The target is a putative transcriptional regulator from Salmonella enterica, possibly one domain of it. The binder is a nanobody, which meets it through three loops, CDR1, CDR2 and CDR3. The site poses a mixed chemical problem. Its helices offer a greasy surface (the target's L9, L12, V26, A29, L30 and V32), and a binder can cover that only by burying side chains of its own. Set around this surface are charged and polar groups, among them the target's E8, K28, Q33, D36 and H38, which lose their contact with water when covered and need something in return. A good binder has to satisfy both kinds of surface at once.

Every structure and every binding effect described here is computed, not measured, and may be mistaken. Residues are numbered sequentially along each chain, not by an antibody scheme.

Target sequence: MSEGFRNELEALAAPSREHRRLEAGVMKALLVQLCDGHYLSVAVMEILLGRKAQSIRQNYLKPMVDSKQLKLAFPNKPNSPKQGYTLS

Starting nanobody: EVQLVESGGGLVQPGGSLRLSCAASGFTFLAYSMAWFRQAPGKEREFVAESPLAILTKYGASVVGRFTMSRDDSKNTVYLQMNSLRAEDTAVYYCAARRARPFRGSPYYWGQGTLVTVSS

## Step 1: L to I at position 53

L53 sits in CDR2 of the binder, where its side chain lies against the target's A29 and L30. The swap to I keeps the side chain greasy and the same size but moves its branch point. The predicted effect of L53I on binding is neutral, and the starting design stays the best design so far. I53 still rests on the target's L30 but no longer on A29, and two contacts elsewhere in the binder are lost: L56 with P15, and R101 with H38. One aliphatic side chain probably stands in well enough for another here.

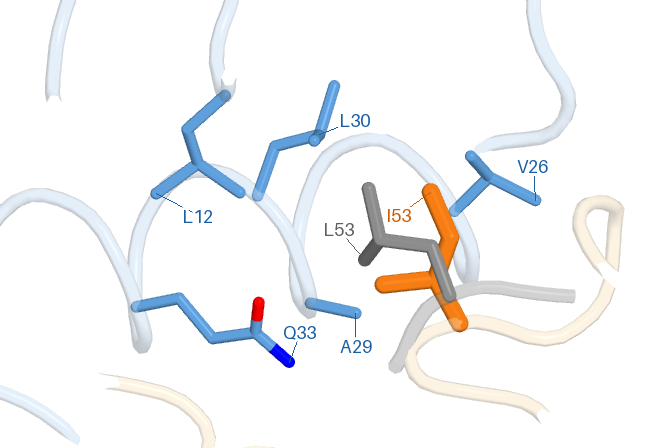
L53I in close-up, with the old side chain gray, the new one orange, and the target's V26, A29, L30 and Q33 among the residues in blue. Dashes in these pictures mark polar contacts in a single prediction; some don't hold up in repeat predictions, and the text doesn't count them.

## Step 2: F to I at position 103

F103 is in CDR3, and its backbone hydrogen-bonds to the target's E8. The swap replaces an aromatic ring with a smaller, branched aliphatic chain. Against the target, the F103I variant is predicted to perform better than the best design so far, so I103 is carried forward. The backbone hydrogen bond to E8 remains, and the new side chain also lies against E8. That added contact may be part of the gain.

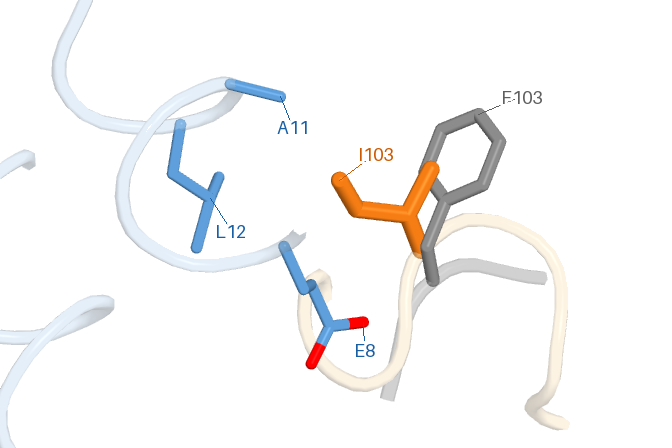
F103I in close-up, with the target's E8, A11 and L12.

## Step 3: P to F at position 102

P102 is the CDR3 neighbor of I103 and has only a marginal contact with the target's E8. The swap brings in a large aromatic side chain. Note on P102F: predicted binding goes up, and F102 joins the best design so far. The contacts do not explain why. F102 makes only a slight contact with the target's D36. The binder's R101 now lies against D36 but loses its hydrogen bonds to the backbone of Q33 and D36, and I103 loses its backbone bond to E8.

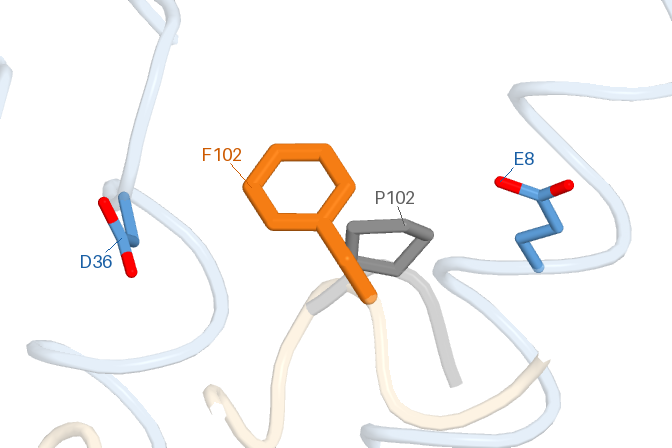
P102F in close-up, with the target's E8 and D36.

## Step 4: F to V at position 102

The same position is changed once more, this time from F102, with its slight contact to the target's D36, to the much smaller V. The effect of F102V on binding is predicted to be detrimental, so F102 stays. V102 has no lasting contact with the target. Nearby, the binder's R101 gains L12 and a hydrogen bond to the backbone of D36 but leaves F5. The loss of aromatic bulk is a plausible cause, though the contacts at this position were slight to begin with.

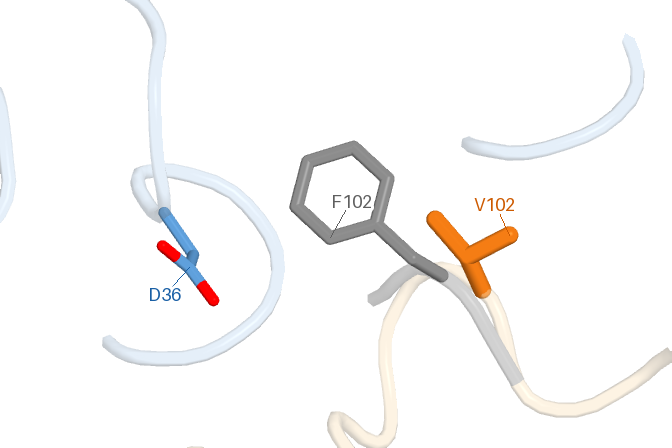
F102V in close-up, with the target's D36.

## Step 5: L to Y at position 53

L53, still lying on the target's A29 and L30, is swapped for Y, which is larger, aromatic and carries a hydroxyl. Against the target, the L53Y variant is predicted to perform far worse than the best design so far, and L53 is kept. Y53 touches V26 instead of A29 and L30. The binder's R101 picks up L12 and a hydrogen bond to the backbone of D36, which does not make up the difference. The ring is probably too big for the place that leucine fills.

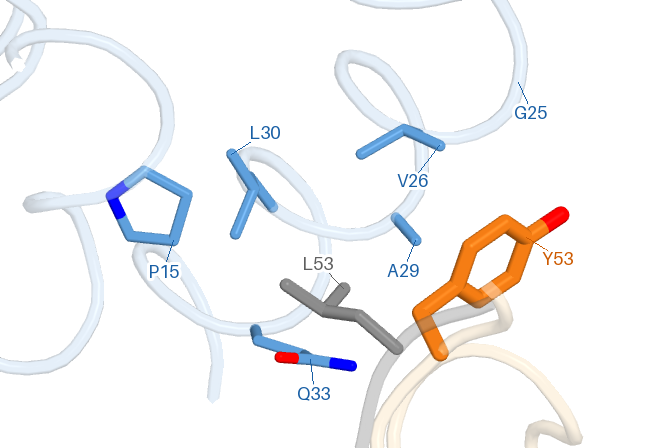
L53Y in close-up, with the target's P15, V26, A29 and L30 among the residues drawn.

## Step 6: L to R at position 30

L30 of the binder, in CDR1, covers the target's K28, A29 and V32, while its backbone hydrogen-bonds to Q33. The swap puts a long, positively charged side chain in its place. Note on L30R: predicted binding goes down, and L30 stays. The listed contacts are the same as before, so the loss must come from their quality and not their number. A likely reason is charge, since arginine now sits beside the target's K28, which is also positive.

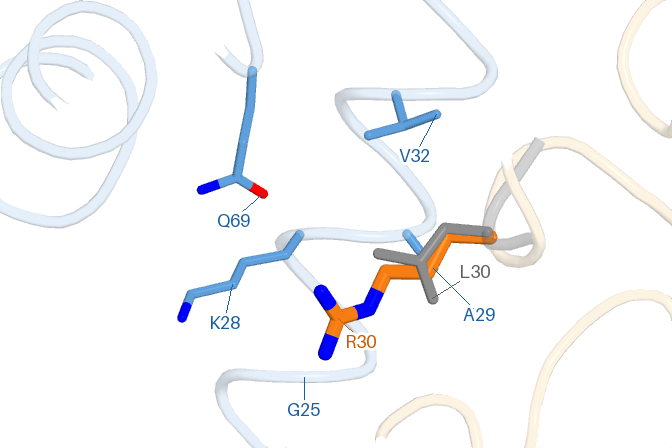
L30R in close-up, with the target's K28, A29, V32 and Q69 among the residues drawn.

## Step 7: R to F at position 101

R101, in CDR3, forms a salt bridge with the target's E8 and also lies against F5, L9, D36 and H38. The swap to F keeps the bulk and removes the charge. The effect of R101F on binding is predicted to be strongly detrimental, and R101 stays. F101 still touches F5, E8, L9, L12 and H38, so there is no shortage of contact. What is missing is the salt bridge, which leaves the acidic E8 without a charged partner and probably accounts for much of the loss.

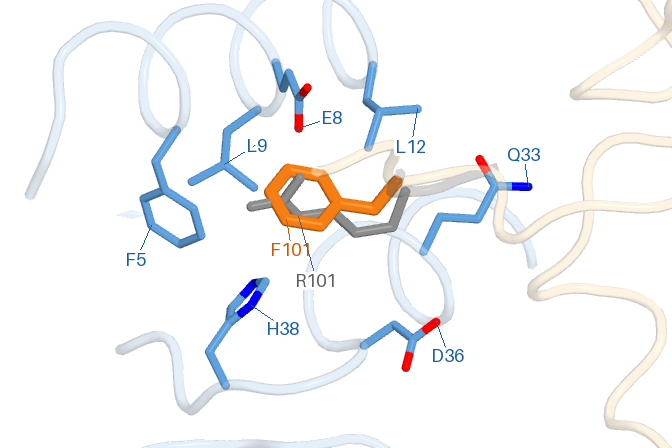
R101F in close-up, with the target's F5, E8, L9, D36 and H38 among the residues drawn.

## Step 8: R to L at position 99

R99, also in CDR3, forms a salt bridge with the target's D36. The swap to L replaces the charge with a greasy chain. Against the target, the R99L variant is predicted to perform far worse than the best design so far, so R99 is retained. L99 has only a faint contact with D36. The binder's R101 gains L12 and a hydrogen bond to the backbone of D36, but this appears not to compensate for the lost pairing of opposite charges.

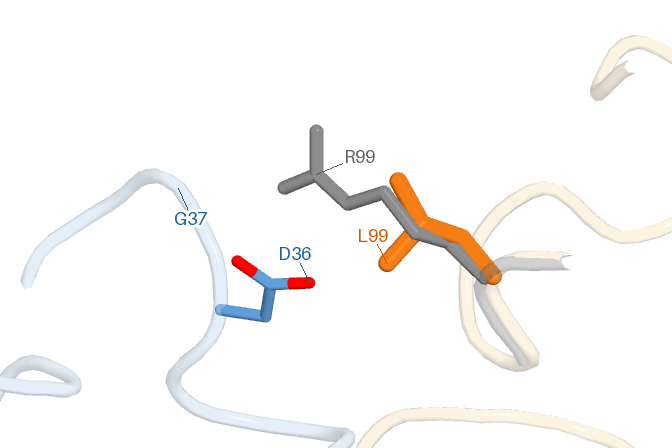
R99L in close-up, with the target's D36 and G37.

## Step 9: I to N at position 55

I55 is a CDR2 residue resting on the target's V26. The swap to N trades an aliphatic side chain for a polar amide. Note on I55N: predicted binding goes down, and I55 stays. N55 still touches V26, so the contact survives while its character changes. A polar group set against a greasy valine probably gives up its water for little in return.

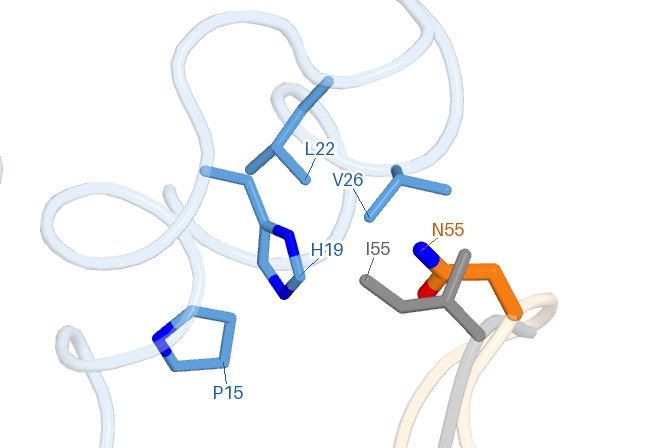
I55N in close-up, with the target's P15, H19, L22 and V26.

## Step 10: P to Y at position 107

P107 lies toward the end of CDR3 and has no lasting contact with the target. The swap brings in a large aromatic residue with a hydroxyl. The effect of P107Y on binding is predicted to be favorable, and Y107 becomes part of the best design so far. Y107 does not settle on the target either, so the contacts offer no explanation. Any benefit may be indirect, through the binder's own loop.

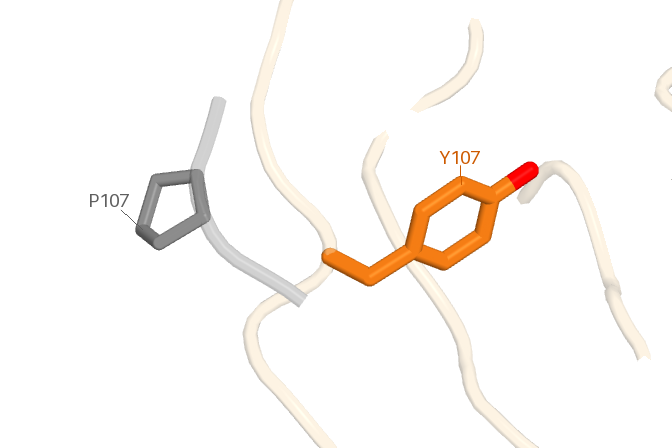
P107Y in close-up, with no target residue near enough to be drawn.

## Step 11: L to G at position 56

L56, in CDR2, only grazes the target's P15. The swap to G removes its side chain altogether. Against the target, the L56G variant is predicted to perform on par with the best design so far, which is left unchanged. G56 has no lasting contact, while the binder's L53 gains V26 and I103 gains L12. Little was being contributed at this position, so there was probably little to lose.

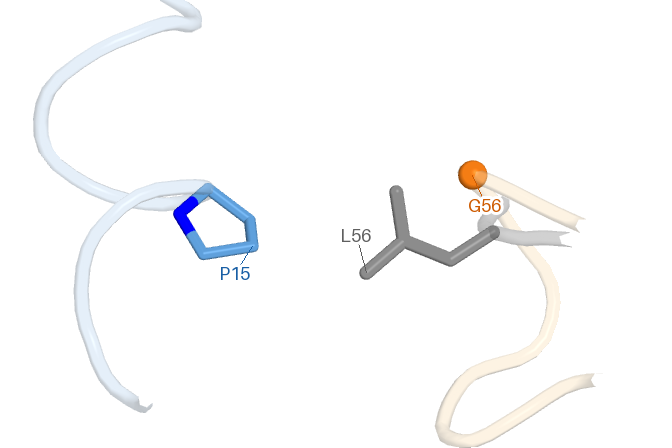
L56G in close-up, with the target's P15.

## Step 12: R to G at position 101

R101 still holds its salt bridge to the target's E8 and its contacts with F5, L9, D36 and H38. The swap to G takes away charge and bulk together. Note on R101G: predicted binding drops sharply, and R101 stays. G101 keeps no more than a trace of contact with L12. Losing both the charge opposite E8 and the cover over its greasy neighbors is the likely reason.

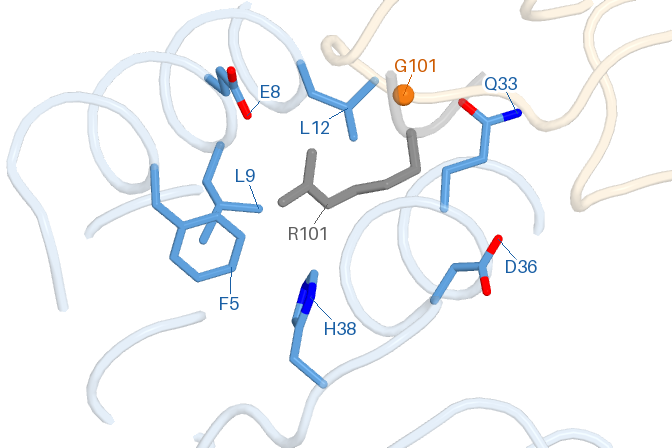
R101G in close-up, with the target's F5, E8, L9, L12, D36 and H38 among the residues drawn.

## Step 13: A to T at position 31

A31, in CDR1, makes light contact with the target's V32, Q33, D36 and L87. The swap to T adds a little bulk and a hydroxyl. The effect of A31T on binding is predicted to be strongly detrimental, and A31 is kept. T31 presses on V32, the binder's L56 gains P15 and I103 gains L12, but L30 lets go of K28. With four target residues so close, there may be little room for anything larger than alanine.

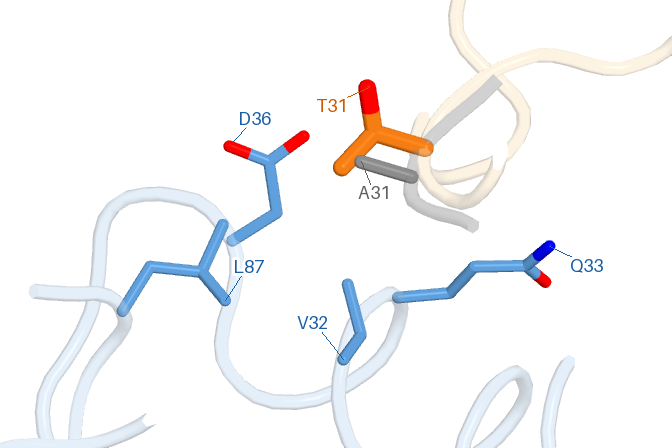
A31T in close-up, with the target's V32, Q33, D36 and L87.

## Step 14: L to I at position 53

L53 now lies against three target residues, P15, A29 and L30, and the swap to I is made in this newer background. Against the target, the L53I variant is predicted to perform on par with the best design so far, which keeps its leucine. I53 holds on to P15 and L30 and gives up A29. As both side chains are aliphatic and equal in size, the exchange probably costs little.

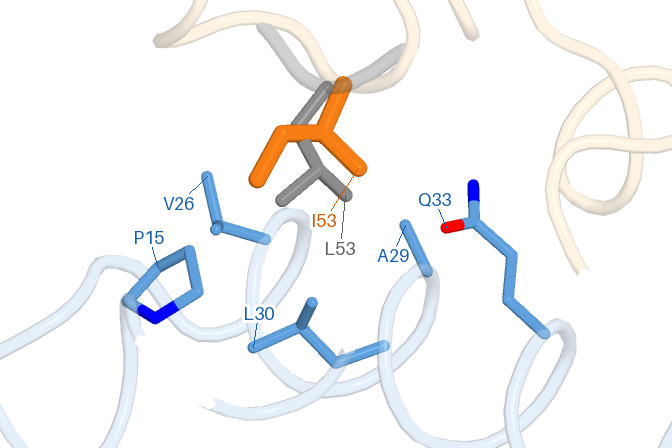
L53I in the newer background, with the target's P15, A29 and L30 among the residues drawn.

## Step 15: L to V at position 30

L30 of the binder covers the target's K28, A29 and V32, with its backbone bonded to Q33. The swap to V shortens the side chain but keeps it greasy. Note on L30V: predicted binding stays put, and L30 is retained. V30 keeps A29, V32 and the backbone hydrogen bond, losing only K28. The greasy character that suits A29 and V32 is preserved, which probably matters more than the lost length.

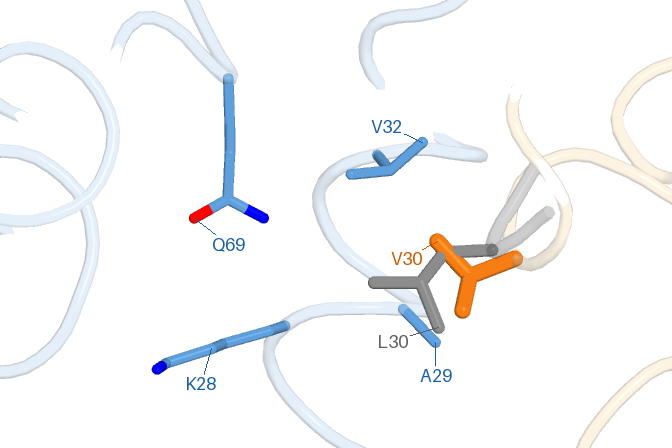
L30V in close-up, with the target's K28, A29, V32 and Q69.

## Step 16: R to V at position 101

R101, with its salt bridge to the target's E8 and its contacts with F5, L9, D36 and H38, is swapped for the small, uncharged V. The effect of R101V on binding is predicted to be detrimental, so R101 stays. V101 touches F5, L12 and D36 but cannot pair with E8. The missing charge is again the likely reason. The contacts do not show why the predicted loss is milder than with F or G.

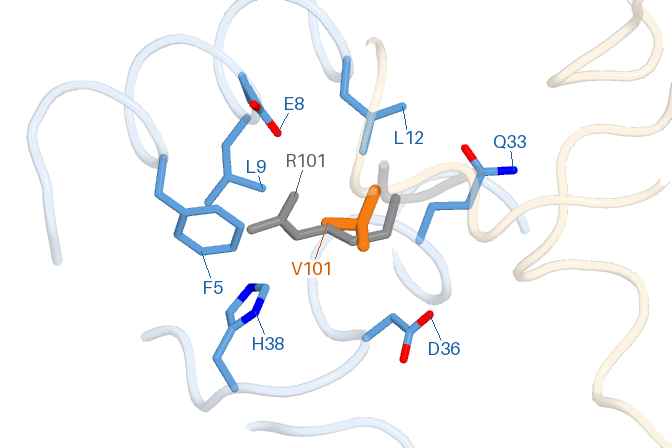
R101V in close-up, with the target's F5, E8, L9, L12 and D36 among the residues drawn.

## Step 17: P to I at position 52

P52, in CDR2, hydrogen-bonds to the target's Q33 through its backbone. The swap to I replaces a rigid ring with a flexible aliphatic chain. Against the target, the P52I variant is predicted to perform far worse than the best design so far, and P52 stays. The bond to Q33 survives and the binder's I103 gains L12, but L53 loses L30. Without proline's stiffness the loop may hold its neighbors less well.

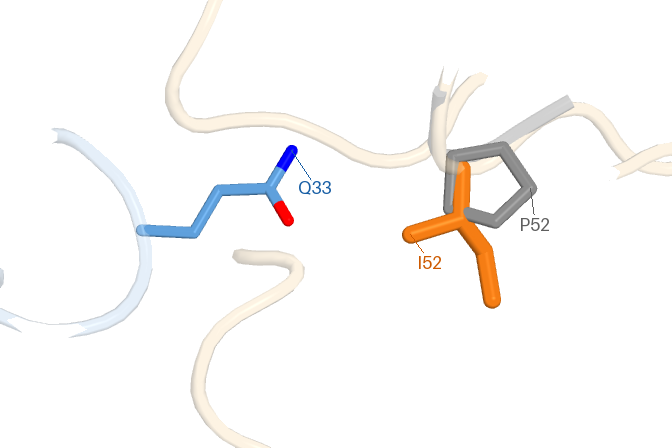
P52I in close-up, with the target's Q33.

## Step 18: A to G at position 54

A54, in CDR2, just reaches the target's V26. The swap to G removes a single methyl group. Note on A54G: predicted binding goes down, and A54 stays. G54 has no lasting contact, though the binder's I103 gains L12. The lost contact is small, so the added flexibility of glycine may also play a part.

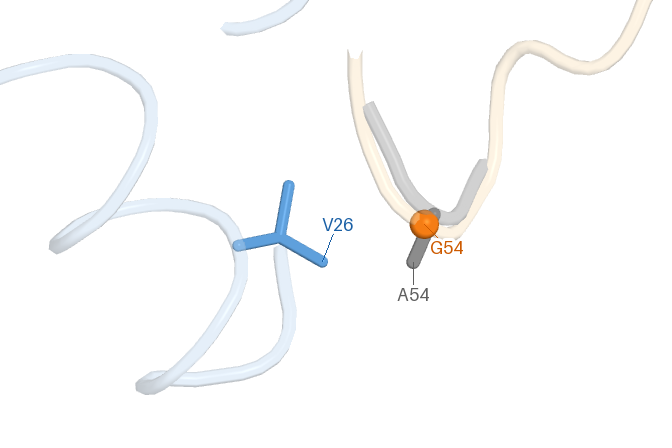
A54G in close-up, with the target's V26.

## Step 19: R to G at position 99

R99 holds its salt bridge with the target's D36, and the swap to G removes the whole side chain. The effect of R99G on binding is predicted to be strongly detrimental, and R99 stays. G99 has no lasting contact. The binder's R101 gains L12 and a hydrogen bond to the backbone of D36, yet loses its salt bridge with E8. Two charge pairs are gone, which probably explains the size of the drop.

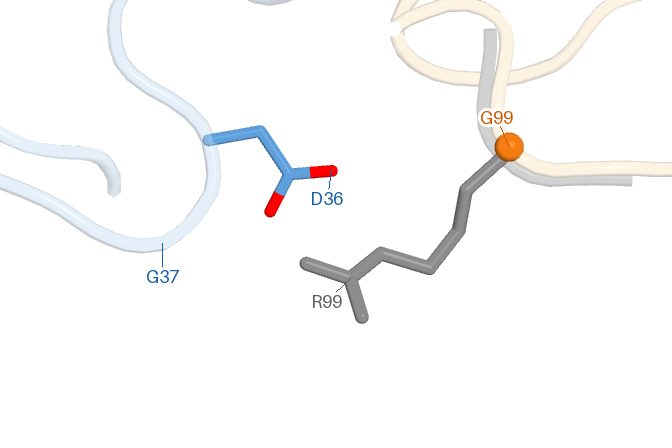
R99G in close-up, with the target's D36 and G37.

## What this target wants from a binder

The best design overall is the one reached at step 10, which carries F103I, P102F and P107Y. It is predicted to bind far better than the starting nanobody.

Best design: EVQLVESGGGLVQPGGSLRLSCAASGFTFLAYSMAWFRQAPGKEREFVAESPLAILTKYGASVVGRFTMSRDDSKNTVYLQMNSLRAEDTAVYYCAARRARFIRGSYYYWGQGTLVTVSS

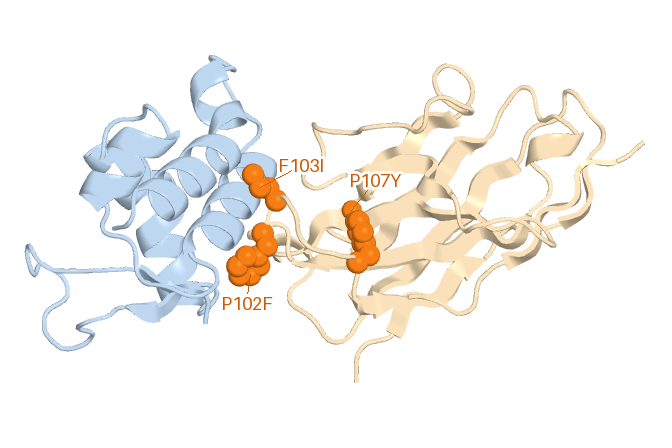
The whole final complex, target pale blue and binder pale orange, with the side chains that differ from the start as orange spheres.

The predictions favor two arginines in CDR3, R99 facing the target's D36 and R101 facing E8. Every uncharged replacement tried at either position is predicted to weaken binding, even when it keeps plenty of contact.

On the greasy surface, they favor aliphatic side chains at positions 30, 53 and 55. Leucine gives way to valine at 30 or isoleucine at 53 at no predicted cost, whereas arginine at 30, tyrosine at 53 and asparagine at 55 are best avoided. Position 31 seems to want something as small as alanine. Position 54 favors alanine over glycine, and position 52 favors proline over isoleucine. Position 56 tolerates the loss of its side chain.

Elsewhere in CDR3, isoleucine is favored over phenylalanine at 103, phenylalanine over proline or valine at 102, and tyrosine over proline at 107. The contacts do not account for the gains at 102 and 107, so these two are better treated as observations about this design than as general rules.